Student: The target is the prohead protease from Eubacteriales: MATNIKQLLNQVLSSPEIVNLLPNKRVYFLHAEAPEKPYLEYEIIDEFGEAWAENREIATNYYIQVDIFSMGDYTAIENAVKDTMISYGFKRSMSVDLYENDIKLYHKVMRFVITLKNK

The starting nanobody is: QVQLQESGGGLVQAGGSLRLSCAASGTISRFDIVGWYRQAPGKEREFVAAITGTGRAYYADSVKGRFTISRDNAKNTVYLQMNSLKPEDTAVYYCAVYVDDWRREKFYSYWGQGTQVTVSS

Backbone model:
């Protein structure tokens, strides 16, 4: 039975290892409205076929982005997201700092891919 | 391999506007992240703005409300609209593209040569 990507993301990103590092104790899909910092947003940025049988897609790749927003050092949060996502079978494909020369708000972009079998 | 060419810089009086363009020689995927950075003489390069592949834009506090980043994927070009320019915005502006080669588990950054923006008081 294939795991639903939305259910999997909710399970993984709500892990205590991640949310206990956040003042709001939660993560946000797409957009956070007035969150306390630091906070996380996530989204599914693409899905694409990996394997086919009988002209039917039987496995799908999901391309996920997790954004960390922080006024200070986010290393613990970054590591918790990375380790937790990898433990559930995600592969990390990219990590980049978009905002690093100003102490007001740092923005870390992390990307992951997972292949799931379709039902 | 992506090569980037910035254009649209120049001399402008304080309060004026400029629109910078970043044209890519290779295809910019809708998943690539494009950013603008700037470097004033004697200072370190600093972040200005970025736009992700899904179209979400992010700005440094010093330019928020005055600058707008956008992308035209059909033209393989990213823009930075700069309004209400201040002398403090004087710098060389660089375009950067972050390319995610997820199948090889590698990412790359490519940088343009820069375009000068000078804001006179």
């Amino acid at each position: 039975m294939a795991t639903n990507i939305k259910q999997l993301l909710n399970q993984v990103l709500s892990s205590p290892e991640i949310v206990n590092l956040l003042p709001n104790k939660r993560v946000y899909f797409l957009h956070a409205e007035a969150p306390e910092k630091p906070y996380l947003e996530y989204e599914i940025i693409d899905e694409f076929g990996e394997a086919w049988a009988e002209n039917r897609e039987i496995a799908t790749n999901y391309y996920i982005q997790v954004d960390i927003f922080s006024m200070g050092d986010y290393t613990a949060i970054e590591n918790a997201v990375k380790d937790t996502m990898i433990s559930y079978g995600f592969k990390r494909s990219m990590s980049v700092d978009l905002y690093e020369n100003d102490i007001k708000l740092y923005h870390k972009v992390m990307r992951f891919v997972i292949t799931l079998k379709n039902k | 391999q992506v090569q980037l060419q910035e254009s649209g810089g120049g001399l402008v009086q304080a309060g004026g506007s400029l629109r910078l363009s970043c044209a890519a020689s290779g295809t910019i995927s809708r998943f690539d992240i494009v950013g603008w950075y700037r470097q004033a003489p004697g200072k370190e390069r600093e972040f200005v703005a970025a736009i992700t592949g899904t179209g979400r834009a992010y700005y440094a506090d010093s330019v928020k409300g005055r600058f707008t980043i956008s992308r035209d994927n059909a033209k393989n070009t990213v823009y930075l609209q700069m309004n209400s320019l201040k002398p403090e915005d004087t710098a060389v502006y660089y375009c950067a593209v972050y390319v995610d080669d997820w199948r090889r588990e590698k990412f790359y950054s490519y940088w343009g040569q820069g375009t000068q923006v000078t804001v006179s008081s």

Tutor: Every structure here, and every verdict on whether a change helps or harms binding, is computed rather than measured.

Student: Numbering each chain sequentially, the first trial changes the binder's Y to F at position 98, in CDR3, against target V96. What happens?

Tutor: It ranks higher and becomes the parent. F98 still meets V96, whose nonpolar side chain probably favors a ring without a hydroxyl. Elsewhere, binder R103 gains a salt bridge to target E50.

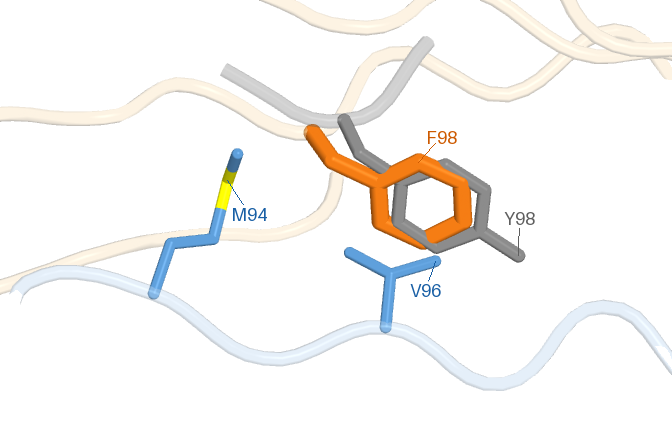
Y to F at position 98 near target M94 and V96, with the old side chain gray, the new one orange and the target blue. Throughout, dashed lines are the polar contacts of just the one model drawn; the description keeps to bonds found in a majority of the models.

Student: Also in CDR3, D100 hydrogen-bonds to target Y63 and S93 and touches M94. What about D to Y at position 100?

Tutor: It ranks far lower, with no reliable binding pose. The large ring probably cannot fit where the small carboxylate bonds.

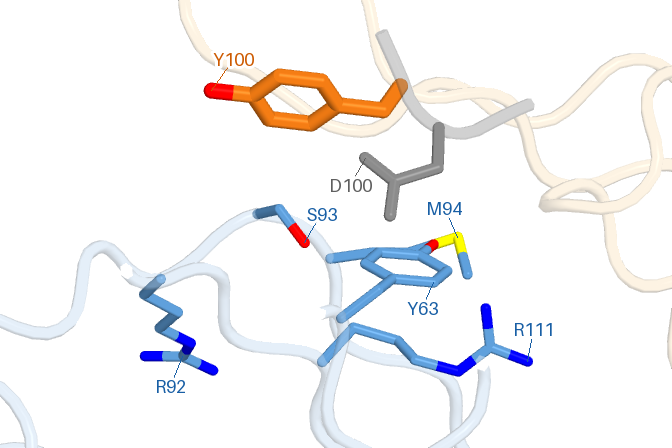
D to Y at position 100, overlaid on the parent's pose near target Y63, S93 and M94.

Student: And R to L at position 103, the CDR3 residue paired with target E50?

Tutor: That is predicted to weaken binding. Leucine finds no stable contact, so losing the charge pair is the likely cost.

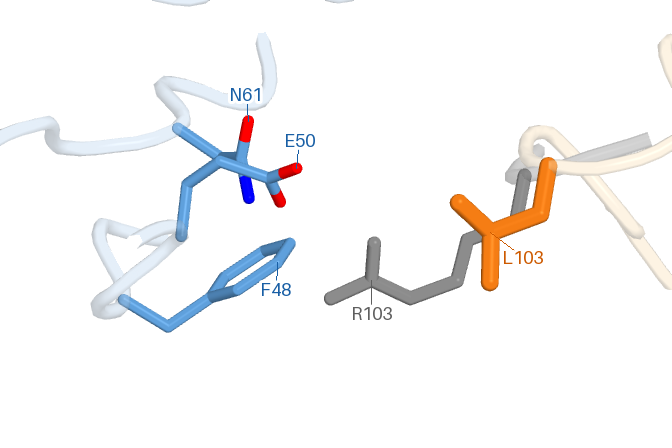
R to L at position 103, near target F48, E50 and N61.

Student: In CDR1, F31 lies against target F48 and Y63, its backbone bonded to R111. How does F to L at position 31 fare?

Tutor: It underperforms in silico. Leucine keeps Y63 and the backbone bond but trades F48 for D46. An aromatic ring seems to cover this patch better.

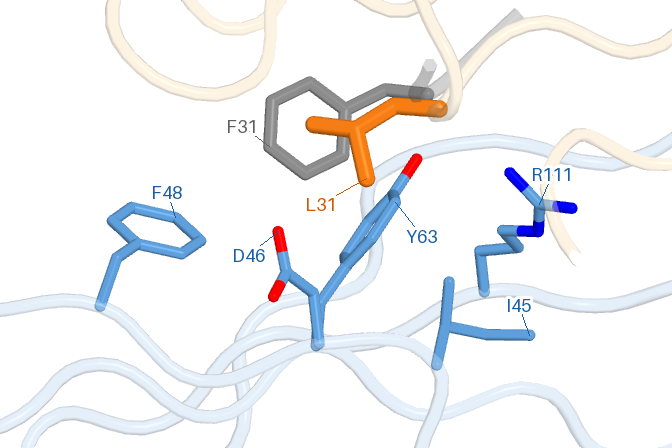
F to L at position 31, near target D46, F48, Y63 and R111.

Student: In CDR2, Y58 hydrogen-bonds to target Q65 and contacts L98 and H107. What does Y to S at position 58 do?

Tutor: It is predicted to impair binding severely, and no dependable pose emerges. Serine keeps a hydroxyl but presumably lacks the ring's reach and surface.

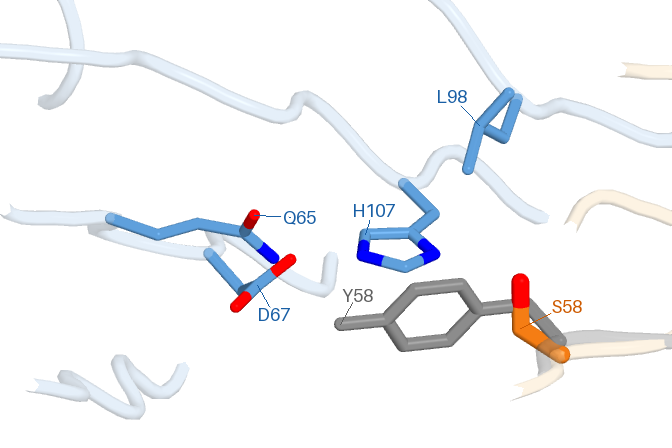
Y to S at position 58, overlaid on the parent's pose near target Q65, L98 and H107.

Student: A50, also in CDR2, touches target L98. What about A to L at position 50?

Tutor: The variant ranks far lower and has no convincing pose. Alanine probably fills the available space already.

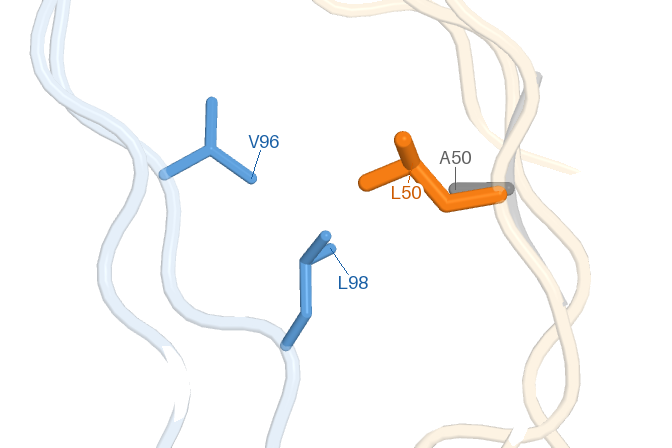
A to L at position 50, overlaid on the parent's pose near target V96 and L98.

Student: Suppose we change D to E at position 100, which bonds to target Y63 and S93?

Tutor: That ranks lower. Glutamate retains the Y63 bond and M94 contact but loses S93, and binder E105 loses a salt bridge to target K91. The charge is unchanged, so length appears to matter.

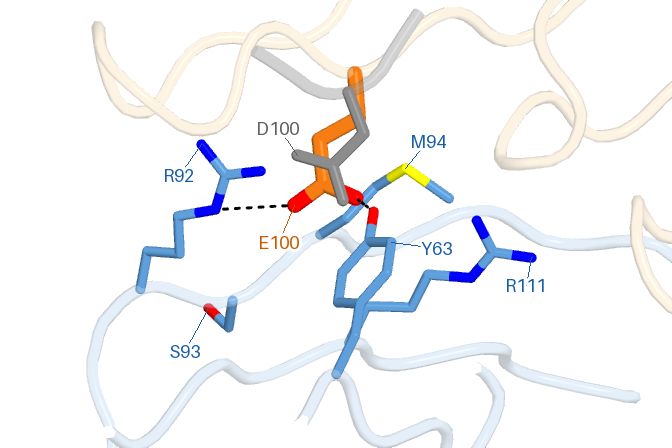
D to E at position 100, near target Y63, S93 and M94.

Student: T52 in CDR2 only grazes target Q65 and R111. How does T to S at position 52 compare?

Tutor: It outperforms the parent in silico and is carried forward. S52 hydrogen-bonds to Q65, while binder Y58 gives up its own bond there. Dropping the methyl may let the hydroxyl approach, though CDR1 contacts shift too.

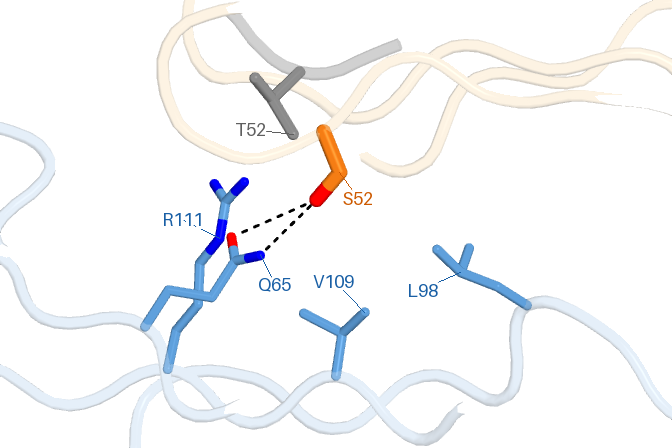
T to S at position 52, near target Q65 and R111.

Student: What about F to T at position 98, against target V96?

Tutor: That is predicted to be very damaging, leaving no trustworthy pose. Threonine is probably too short and polar to cover V96 as either aromatic ring does.

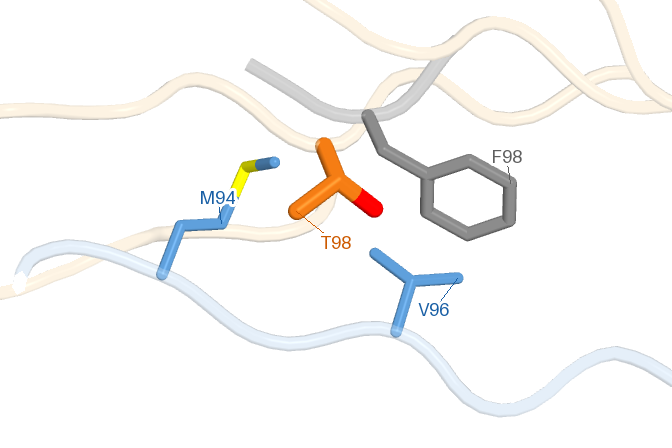
F to T at position 98, near target M94 and V96.

Student: I33 in CDR1 nestles against target M94, V109 and R111. And I to S at position 33?

Tutor: It ranks far lower, and the model cannot place it confidently. A small polar residue likely leaves this largely hydrophobic patch unfilled.

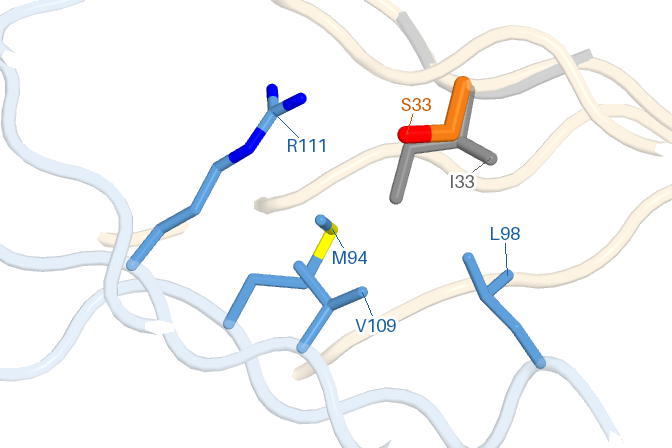
I to S at position 33, overlaid on the parent's pose near target M94, V109 and R111.

Student: The backbone of G53, in CDR2, hydrogen-bonds to target Q65. What follows from G to D at position 53?

Tutor: Binding is predicted to weaken sharply, with no settled pose. A side chain may crowd this close approach, and target E43 nearby could repel the charge.

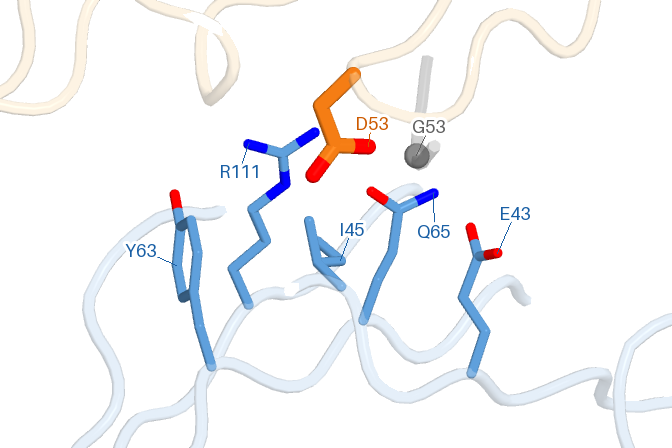
G to D at position 53, overlaid on the parent's pose near target E43, I45 and Q65.

Student: Y58 now rests against target F69 and H107. How about Y to Q at position 58?

Tutor: It underperforms badly in silico. Glutamine still touches F69 and hydrogen-bonds to H107, but binder F47 and A50 lose target L98, and binder S52 loses its bond to target Q65. Together with serine's result, this suggests the ring supports the surrounding interface.

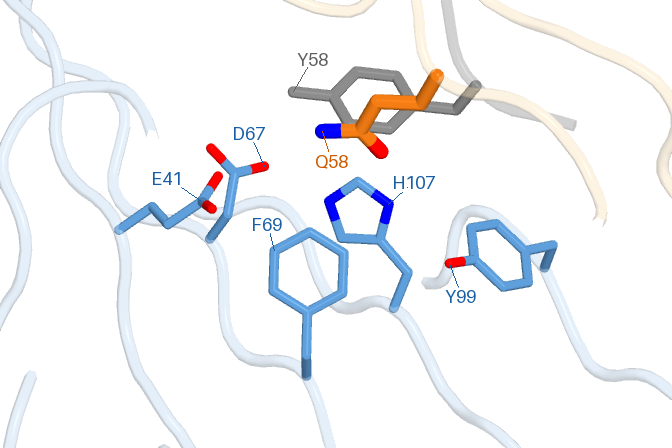
Y to Q at position 58, near target F69 and H107.

Student: W102 in CDR3 contacts target F48, Y63 and V113. What does W to F at position 102 give?

Tutor: It ranks lower. Phenylalanine keeps Y63 and V113 but misses F48, probably because the smaller ring cannot span the patch.

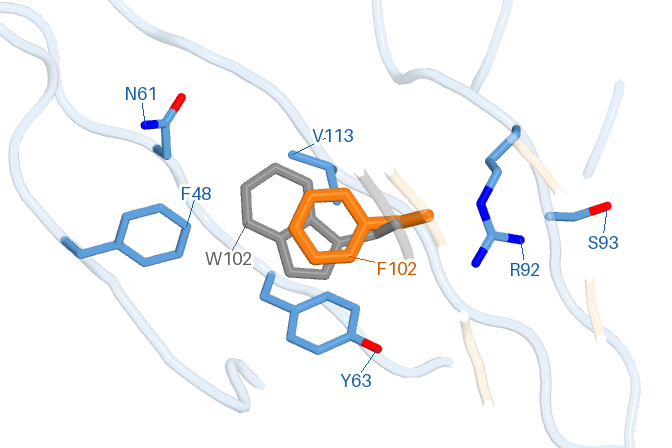
W to F at position 102, near target F48, Y63 and V113.

Student: And D to I at position 100, the hydrogen-bond partner of target Y63 and S93?

Tutor: It is predicted to impair binding greatly, and no reliable pose remains. Isoleucine's side chain cannot hydrogen-bond. All the substitutions here suggest a need for both aspartate's polarity and its short length.

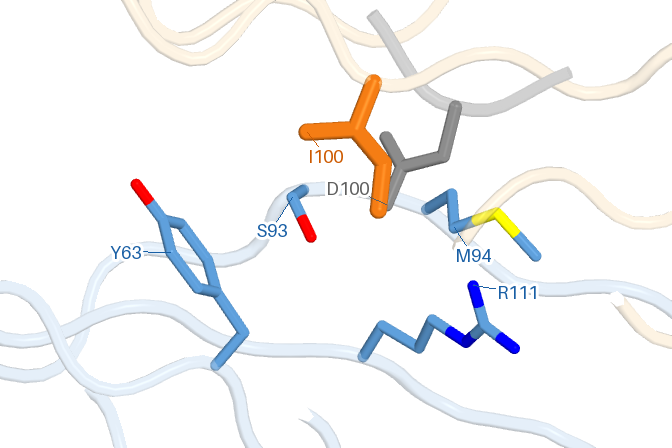
D to I at position 100, near target Y63, S93 and M94.

Student: F107 in CDR3 sits on target M94 and V96. What about F to Y at position 107?

Tutor: That is predicted to improve binding, making it the new parent. The ring keeps both contacts, and Y107 also touches target S95 and hydrogen-bonds to its backbone. The added hydroxyl probably helps because it finds a partner.

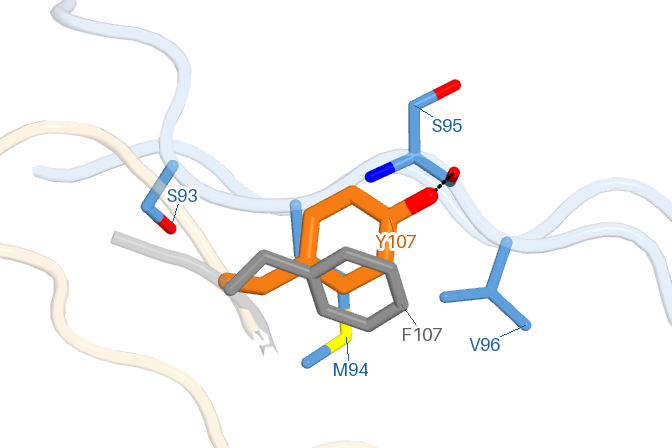
F to Y at position 107, near target M94, S95 and V96.

Student: V99 in CDR3 only brushes target M94. How does V to Y at position 99 do?

Tutor: It ranks far lower. Tyrosine also scarcely reaches M94, so its own contacts don't explain the drop. Binder F31 and I33 lose some contacts, hinting that the bulk disturbs CDR1.

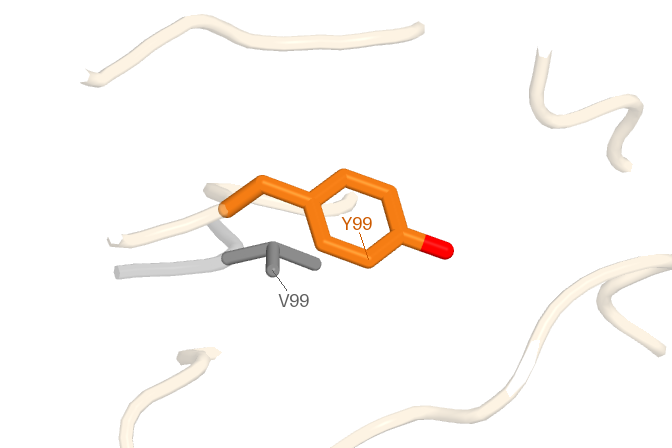
V to Y at position 99, with no target residue close enough to draw.

Student: F31 now contacts target I45, D46 and Y63, with its backbone bond to R111. What about F to R at position 31?

Tutor: It is predicted to weaken binding greatly. Arginine gains a salt bridge to D46 but loses I45, and binder G53 loses its bond to target Q65. As with leucine, the ring's fit seems hard to replace, even with a charge pair.

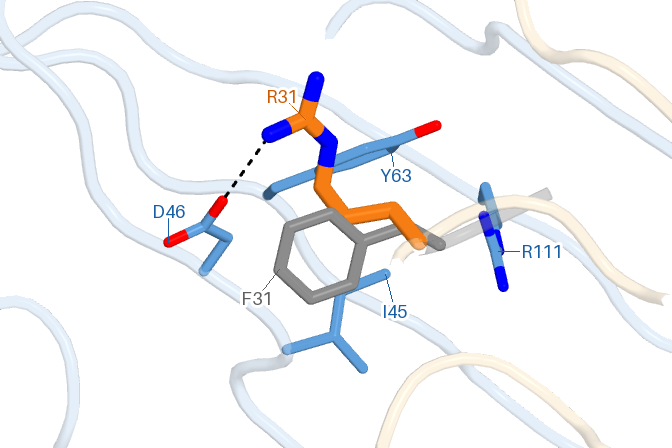
F to R at position 31, near target I45, D46, Y63 and R111.

Student: Which design is best overall?

Tutor: The one combining Y to F at position 98, T to S at position 52 and F to Y at position 107. It ranks far higher than the start, with a confidently predicted interface: QVQLQESGGGLVQAGGSLRLSCAASGTISRFDIVGWYRQAPGKEREFVAAISGTGRAYYADSVKGRFTISRDNAKNTVYLQMNSLKPEDTAVYYCAVFVDDWRREKYYSYWGQGTQVTVSS

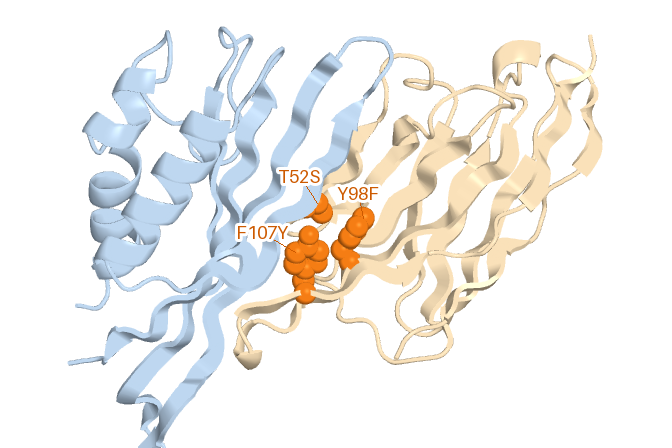
The final complex, with the target pale blue, the binder pale orange and the changed side chains as orange spheres.

Student: So what does this target want from a binder?

Tutor: The predictions favor nonpolar cover for its exposed strands: binder I33 on target M94 and V109, and F98 on target V96. They also favor aromatic rings: F31 by target I45 and Y63, Y58 by target F69 and H107, and W102 by target F48 and V113.

Polar groups do best when precisely placed: binder D100 to target Y63 and S93, S52 to target Q65, R103 to target E50, and Y107 to the backbone of target S95. The predictions argue against adding bulk at binder positions 50, 53, 99 and 100, shrinking I33, or replacing those rings with smaller or nonaromatic side chains, even for a new hydrogen bond or salt bridge.